Designing a nanobody against glutathione S-transferase

The target is glutathione S-transferase from Pseudomonadota: MSTPTTPILFYYAPNACSLAAHIVLRETGLDFEPVRIDLATRRTEGGEDYAAIHAKGYVPALVLEDGRLLSENTALLDWLSQRTAPLRPTGDWARTRQLELLSFLSTQLHKPFVRLFFEEDAAQRRALVEELGGRFDWLTRQLGASQYLLDDRYGVADALLYVLLRWAMMLELPLAPALRAHGARIEARPASRAALAREGLEPVWAG

The starting nanobody, numbered sequentially rather than by an antibody scheme, is: QVQLVESGGGLVQPGRSLRLSCAASGYLAKINPMAWYRQAPGKQRELVASITVKGKADYADSVKGRFTISRDNGKNTVYLQMNSLKPEDTAVYYCNVMGFPYWGQGTQVTVSS

Co-folded model of the target and the binder:
């Protein structure tokens, strides 16, 4: 009989930025167990107190097979990119460029989106939408004619951008055709569809 | 942070109808499922109906066929049409962004002769 192994535990909340790490986990083929967090109660779907697992209480978080906790979406995505050859950047410079992209997406798009979700003042919401628009315009130029953000090859930054584009689509924010095509391309991947289904989320691109 | 304002409750006779509205502020509600819950005196809050962003609705068995949830994403508003009301529907009705700890003050629905 084979001895059971402890899988990687992946803590997420539906439709949060943790969806990027969820998609990437499925792209790696690693053995992992997704554990939903109810942000209203701060409990896992099994009823455990999430603060006892991760004191900061944010998602995503991984508990590795040896019990080590890894948090922060950018760090998780970088760590995951090293788990399989298809996701691994080719060489040190490409990995540095990946970190540059992840940092930009996290600080310049993800954080303003979070502010937008909770902003009650209409003028401030319009200013945030305009801010996001400028950063999406910059990304459109960086993408150019390529299908993916780095070396025209699917990577972890594309998964994070997809989550941000998904939010933009749901809020009906303006997006250039190249970004809409990028979002559709990432959503159509089997790993993306499996992650959406597991989180109970509807795709935003038809078909 | 998220403001939810319920309205449309009242005192009605059995068999009559009411339409509840919930106006949400901010953009969190636009990208998440919305739900109506109710709480009768001395009872726990219970899920009545939910609706996804794309409009897929789900209902508690006790209201299926009588209640209809809908949403207007342009107005950031969710509705509950309540037909054929019964005394057991008497409760405070709350809307909620599902999975988040944001609740309004609720609107009272009283069904009595």
């Amino acid at each position: 009989m084979s001895t059971p192994t402890t899988p990687i535990l992946f803590y997420y909340a539906p439709n949060a930025c943790s969806l990027a790490a969820h998609i990437v986990l499925r792209e790696t083929g690693l053995d992992f167990e997704p554990v939903r967090i109810d942000l209203a109660t701060r409990r896992t779907e099994g009823g455990e107190d999430y603060a006892a697992i991760h004191a900061k209480g944010y998602v995503p978080a991984l508990v590795l097979e040896d019990g080590r906790l890894l948090s922060e979406n950018t760090a998780l995505l970088d760590w995951l990119s090293q788990r399989t050859a298809p996701l691994r950047p080719t060489g040190d410079w490409a990995r540095t460029r990946q970190l540059e992209l992840l940092s930009f997406l996290s600080t310049q798009l993800h954080k303003p989106f979070v502010r937008l979700f909770f902003e009650e003042d209409a003028a401030q919401r319009r200013a945030l939408v305009e801010e996001l628009g400028g950063r999406f315009d910059w990304l459109t130029r960086q993408l150019g004619a390529s299908q993916y953000l780095l070396d025209d090859r699917y990577g972890v930054a594309d998964a994070l951008l997809y989550v941000l584009l998904r939010w933009a689509m749901m809020l009906e924010l303006p997006l250039a055709p190249a970004l809409r095509a990028h979002g559709a391309r990432i959503e159509a991947r089997p790993a993306s569809r499996a992650a959406l289904a597991r989180e109970g989320l509807e795709p935003v691109w038809a078909g | 942070q998220v403001q939810l304002v319920e309205s449309g409750g009242g005192l009605v006779q059995p068999g009559r109808s009411l339409r509840l509205s919930c106006a949400a502020s901010g953009y969190l509600a636009k990208i998440n499922p919305m739900a109506w819950y109710r709480q009768a005196p001395g009872k726990q809050r219970e899920l009545v109906a939910s609706i996804t962003v794309k409009g897929k609705a789900d209902y508690a068995d006790s209201v299926k066929g009588r209640f209809t949830i809908s949403r207007d994403n342009g107005k950031n508003t969710v509705y509950l049409q309540m037909n054929s009301l019964k005394p057991e529907d008497t409760a405070v009705y709350y809307c909620n962004v599902m999975g988040f700890p944001y609740w309004g003050q609720g609107t009272q629905v009283t069904v009595s002769s």

Every structure and outcome here comes from computation, not from measured binding.

In the binder's CDR1, Asn32 grazes the target's Asn15, while Phe100 in CDR3 rests on its Leu39. Is p.Asn32Arg + p.Phe100Tyr predicted to make a weaker binder? Yes, far weaker, and the starting sequence remains the working design. The variant has no reliable pose. An added charge or hydroxyl may be hard to accommodate, but the trial cannot say which.

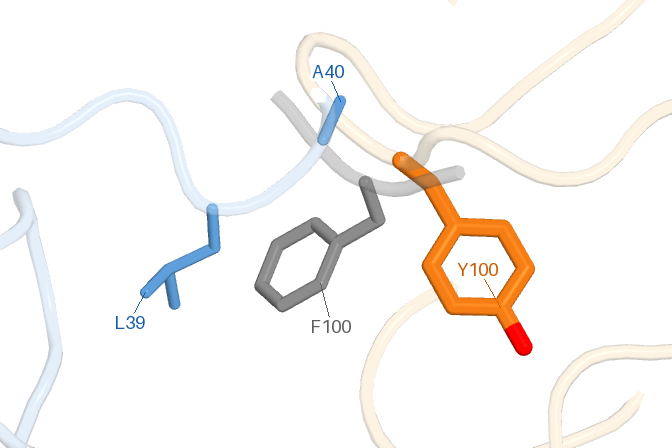
The p.Phe100Tyr edit is overlaid on the earlier pose, with the old side chain gray, the new one orange and the target's Leu39 and Ala40 blue. In every panel, a dashed line is a polar contact in that particular model; a bond that most other predictions lack is treated as absent in the text.

Tyr102, in CDR3, lies against the target's Phe118. Does p.Tyr102Leu reduce the predicted affinity? Yes, affinity seems to decrease, and the edit is dropped. The pose becomes uncertain; perhaps leucine cannot replace the contact between two aromatic rings.

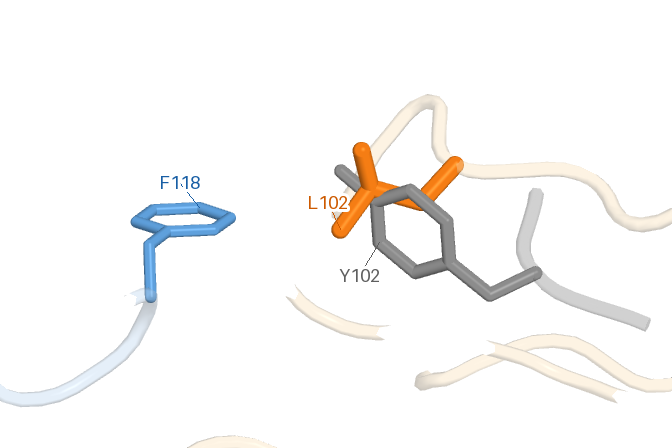
The p.Tyr102Leu edit is shown with the target's Phe118.

In CDR1, Tyr27 touches the target's Leu116, Phe117, Arg125 and Leu171, and Leu28 touches its Phe117 and Phe118. Both form backbone hydrogen bonds with Phe117. Is the p.Tyr27Asp + p.Leu28Asn variant expected to bind more strongly? No, more weakly, so the working design stands. No dependable pose emerges. Small polar side chains probably suit this largely hydrophobic patch poorly.

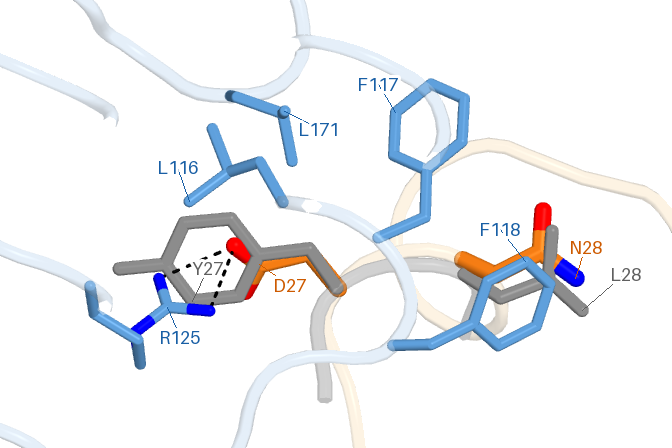
The p.Tyr27Asp + p.Leu28Asn edits appear with the target's Leu116, Phe117, Phe118, Arg125 and Leu171.

Ile31 in CDR1 nestles against the target's Phe117, Met170 and Leu171, and its backbone bonds to Asn15. Val53 in CDR2 also meets Met170. Does p.Ile31Val + p.Val53Ile improve predicted recognition of the target? No, recognition worsens sharply, and neither edit is kept. The binder cannot be placed with confidence. Each edit changes just one carbon, so the fit around Met170 may be exacting, though either could be responsible.

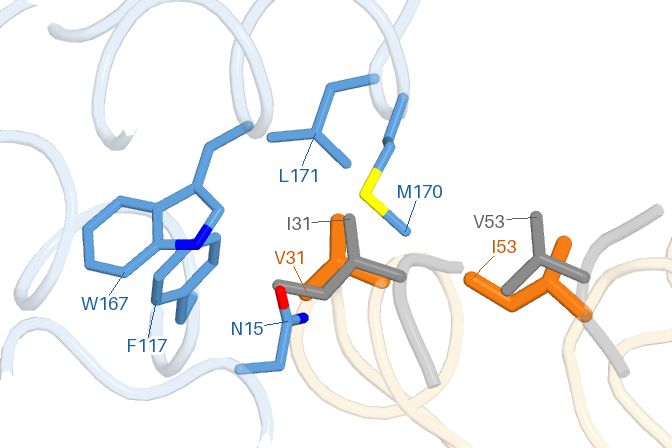
The p.Ile31Val + p.Val53Ile edits appear with the target's Asn15, Phe117, Trp167, Met170 and Leu171.

The binder's Leu28 sits on the target's Phe117 and Phe118. How does p.Leu28Ile affect the computed favourability of binding? It is essentially unaffected, and the working design stays. Isoleucine keeps both contacts and the backbone bond, suggesting that either hydrophobic shape serves. Elsewhere, gains and losses apparently balance: the binder's Tyr37 reaches the target's Asp38, for example, while Val53 leaves Met170.

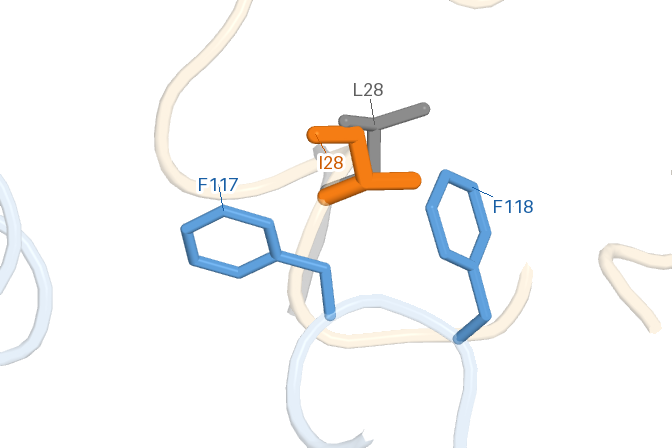
The p.Leu28Ile edit is shown with the target's Phe117 and Phe118.

Pro33 in CDR1 has no lasting contact with the target, while Leu28 lies on the target's Phe117 and Phe118. Is p.Leu28Ile + p.Pro33Phe predicted to weaken binding? No, it strengthens it, and this becomes the working design. Phe33 reaches the target's Pro14 and the pose shifts. The binder's Val2 and Ser25 gain hydrogen bonds to Glu120, while Gly99 and Pro101 let go of Ala40. Since p.Leu28Ile alone was neutral, the new ring probably supplies the gain; aromatic rings stack well on proline.

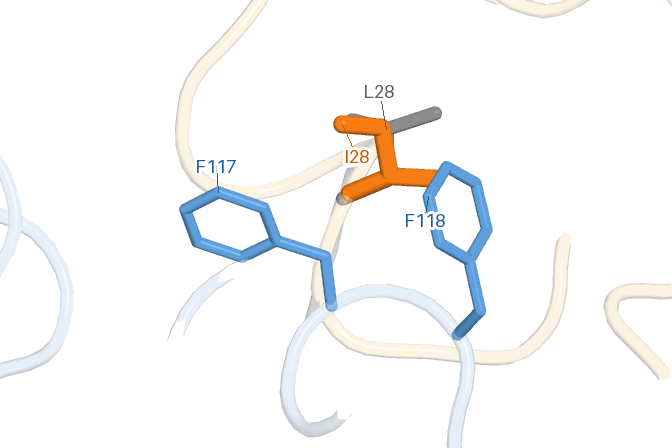
The p.Leu28Ile edit from this pair is shown with the target's Phe117 and Phe118.

The binder's Phe33 now rests on the target's Pro14, and Lys54 in CDR2 forms a salt bridge with its Glu202. Does p.Phe33Tyr + p.Lys54Asn lower the modelled affinity? No, affinity seems to increase, and both edits are carried forward. Tyr33 stays on Pro14 and adds a hydrogen bond to the target's Glu199 backbone. Asn54 still touches Glu202, so the salt bridge appears dispensable. This trial alone cannot apportion the credit.

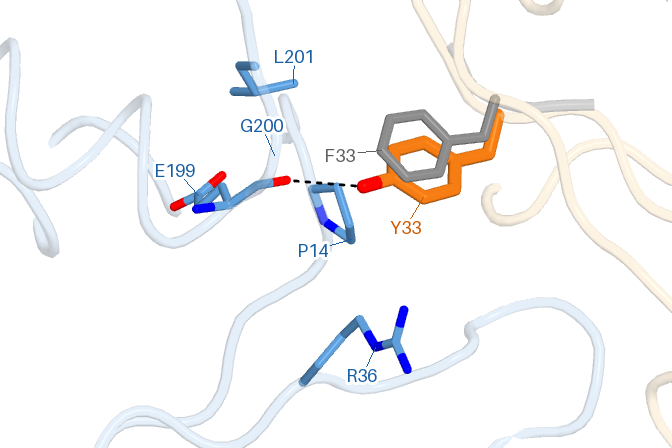
The p.Phe33Tyr edit is shown with the target's Pro14, Arg36, Glu199, Gly200 and Leu201.

The binder's Tyr33 engages the target's Pro14 and Glu199, and Asn54 touches its Glu202. Is the p.Tyr33Pro + p.Asn54Arg variant a stronger binder in the prediction? No, a much weaker one, and it is discarded. Pro33 makes no stable contact, and Arg54 lies against Glu202 without a salt bridge. Losing the ring is a plausible cause, though arginine may contribute.

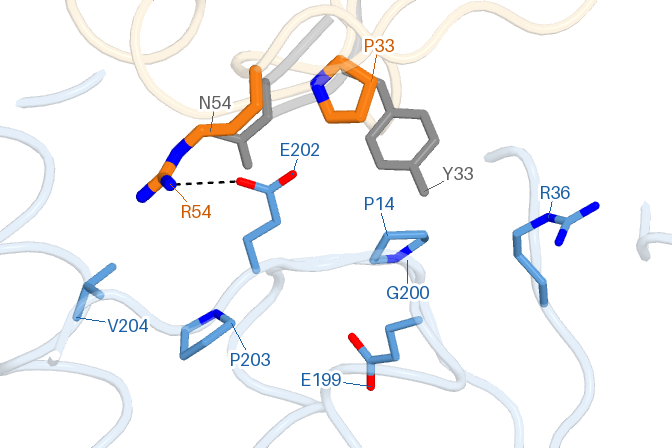
The p.Tyr33Pro + p.Asn54Arg edits appear with target residues including Pro14, Glu199 and Glu202.

The binder's Tyr33 offers its ring to the target's Pro14 and its hydroxyl to the Glu199 backbone. Does p.Tyr33Phe improve computed recognition? No, recognition is about the same, and tyrosine stays. Phenylalanine loses the hydrogen bond but touches both Pro14 and Leu201. The ring thus seems to matter more than the hydroxyl, which points to Asn54 as the likelier source of the earlier paired gain.

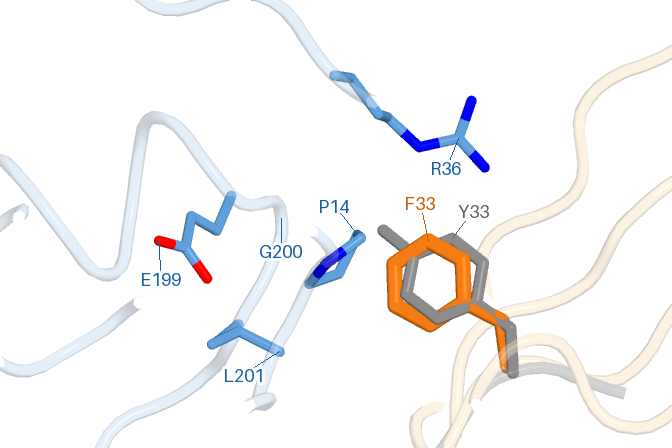
The p.Tyr33Phe edit is shown with the target's Pro14, Arg36, Glu199, Gly200 and Leu201.

Gly26 in CDR1 only brushes the target's Phe117, Glu119 and Arg125, while Tyr27 lies across its Leu116, Phe117, Arg125 and Leu171. What does p.Gly26Ala + p.Tyr27Arg do to the predicted favourability of binding? It goes down, and the pair is set aside. Ala26 reaches Phe118. Arg27 keeps most of tyrosine's contacts but loses Leu171 and brings a positive charge near the target's Arg125, so repulsion is a reasonable suspect.

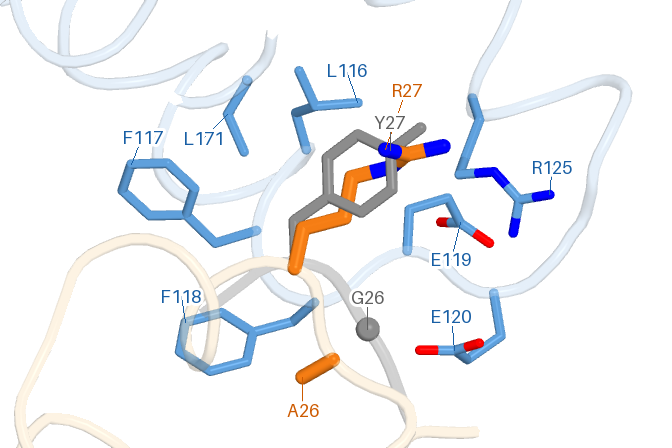
The p.Gly26Ala + p.Tyr27Arg edits appear with target residues including Phe117, Phe118, Arg125 and Leu171.

In the working design's pose, Phe100 of CDR3 leans on the target's Phe118. Is p.Phe100Asn expected to make a weaker binder? Yes, weaker, so phenylalanine is retained. Asparagine hardly reaches Phe118, and new hydrogen bonds from the binder's Tyr33, Thr52 and Asn54 apparently fail to make up for the lost hydrophobic contact.

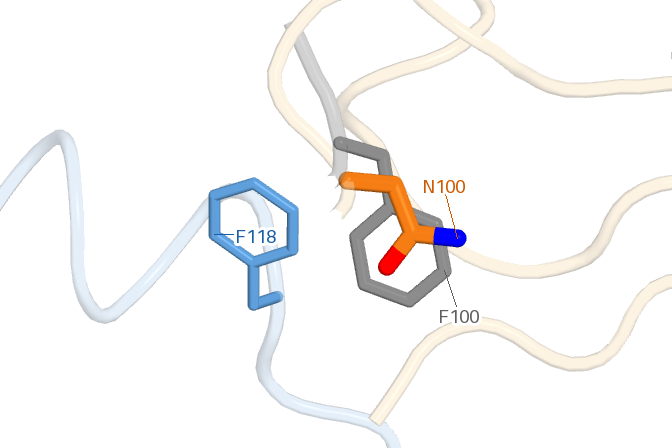
The p.Phe100Asn edit is shown with the target's Phe118.

Met98 in CDR3 touches the target's Asp38 and forms backbone hydrogen bonds with its Leu39 and Ala40, while Phe100 meets Phe118. Does p.Met98Arg + p.Phe100Leu reduce the computed affinity? Yes, affinity seems to fall steeply, and both edits are rejected. Leu100 still touches Phe118, but Arg98 lies against Ala16 without those backbone bonds. The binder's Val2 and Gln3 also lose their bonds to Glu120. Arginine may dislodge the loop, though leucine could share the blame.

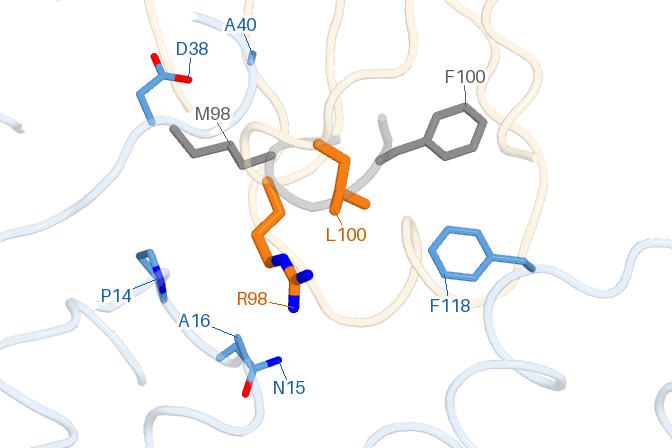
The p.Met98Arg + p.Phe100Leu edits appear with target residues including Ala16, Asp38, Ala40 and Phe118.

Val53 in CDR2 rests on the target's Met170. Is the p.Val53Ala variant predicted to bind more strongly? No, it is weaker, and valine stays. Alanine makes no persistent contact and is probably too short to cover the methionine.

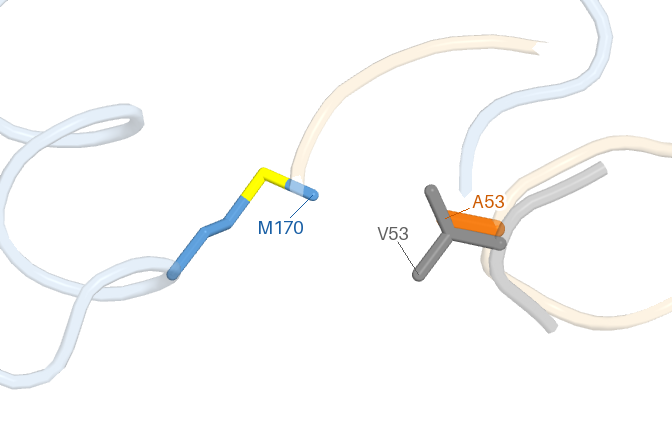
The p.Val53Ala edit is shown with the target's Met170.

Asn96 in CDR3 sits against the target's Ala40. Does p.Asn96Asp improve modelled recognition? No, recognition worsens greatly, leaving the working design unchanged. Aspartate scarcely touches Ala40, and the binder loses its Val2 bond to Glu120 and its Val53 contact with Met170. The two side chains are similar in size, so the negative charge may be at fault, although the contacts show no direct repulsion.

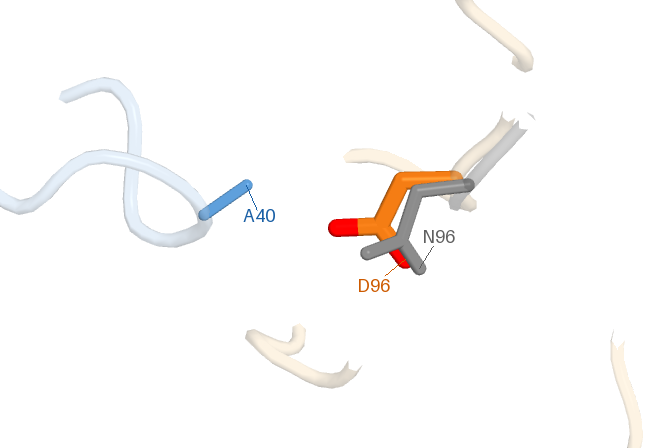
The p.Asn96Asp edit is shown with the target's Ala40.

The binder's Gly26 skims the target's Phe117, Glu119 and Arg125. How is the predicted favourability of binding affected by p.Gly26Ile? It barely changes, and the edit is not adopted. Ile26 gains contact with Phe118 while the binder's Val2 loses it, perhaps an even trade. This tolerance of bulk suggests that Arg27, more than Ala26, caused the earlier setback.

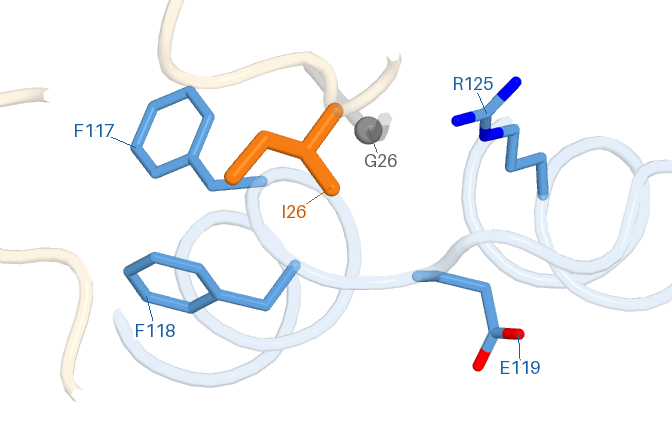
The p.Gly26Ile edit is shown with the target's Phe117, Glu119, Arg125 and Phe118.

Asn32 in CDR1 now hydrogen-bonds to the backbone of the target's Pro14. Is p.Asn32Met predicted to make a weaker binder? No, a stronger one, which becomes the working design. Methionine gives up that bond but contacts the target's Asn15, Ala16, Phe117 and Trp167. Its flexible, uncharged chain probably fills a partly aromatic pocket. The binder's Tyr33 also gains a hydrogen bond to the Leu39 backbone, and Thr52 gains one to the Gly200 backbone.

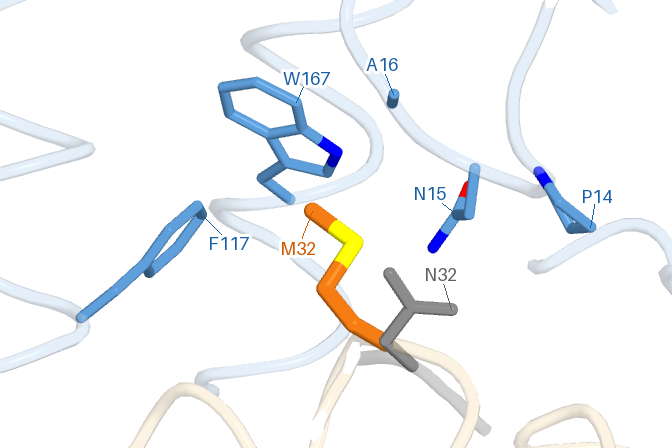
The p.Asn32Met edit is shown with the target's Pro14, Asn15, Ala16, Phe117 and Trp167.

The best design overall carries p.Leu28Ile + p.Asn32Met + p.Pro33Tyr + p.Lys54Asn. It has a confidently modelled interface and is predicted to bind far better than the start.

Its sequence is: QVQLVESGGGLVQPGRSLRLSCAASGYIAKIMYMAWYRQAPGKQRELVASITVNGKADYADSVKGRFTISRDNGKNTVYLQMNSLKPEDTAVYYCNVMGFPYWGQGTQVTVSS

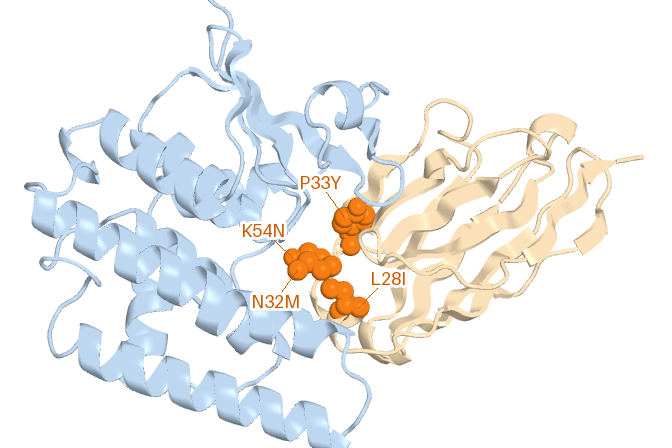
The final complex shows the target in pale blue and the binder in pale orange, with side chains that differ from the start as orange spheres.

The predictions favor a binder whose CDR1 covers the target's hydrophobic surface around Phe117, Phe118, Trp167, Met170 and Leu171. On the binder, that means tyrosine at 27, leucine or isoleucine at 28, isoleucine at 31, methionine at 32 and an aromatic ring at 33 against the target's Pro14. The preferences at 27 and 31 rest only on paired edits.

Around this core, they favor the binder's Val53 on Met170, Phe100 on Phe118, and neutral Asn54 and Asn96. Met98 and Tyr102 are worth keeping, although Tyr102 no longer makes a steady contact. The binder's Val2, Gln3 and Ser25 add hydrogen bonds to the target's Glu120, and its Asp58 pairs with Arg36, though no edit tests these.

The predictions discourage shrinking hydrophobic contact residues and adding charge: every variant with a new arginine or aspartate fares worse, though most carry a second edit. For this target, well-fitted nonpolar contact appears to count for more than an extra hydrogen bond or salt bridge.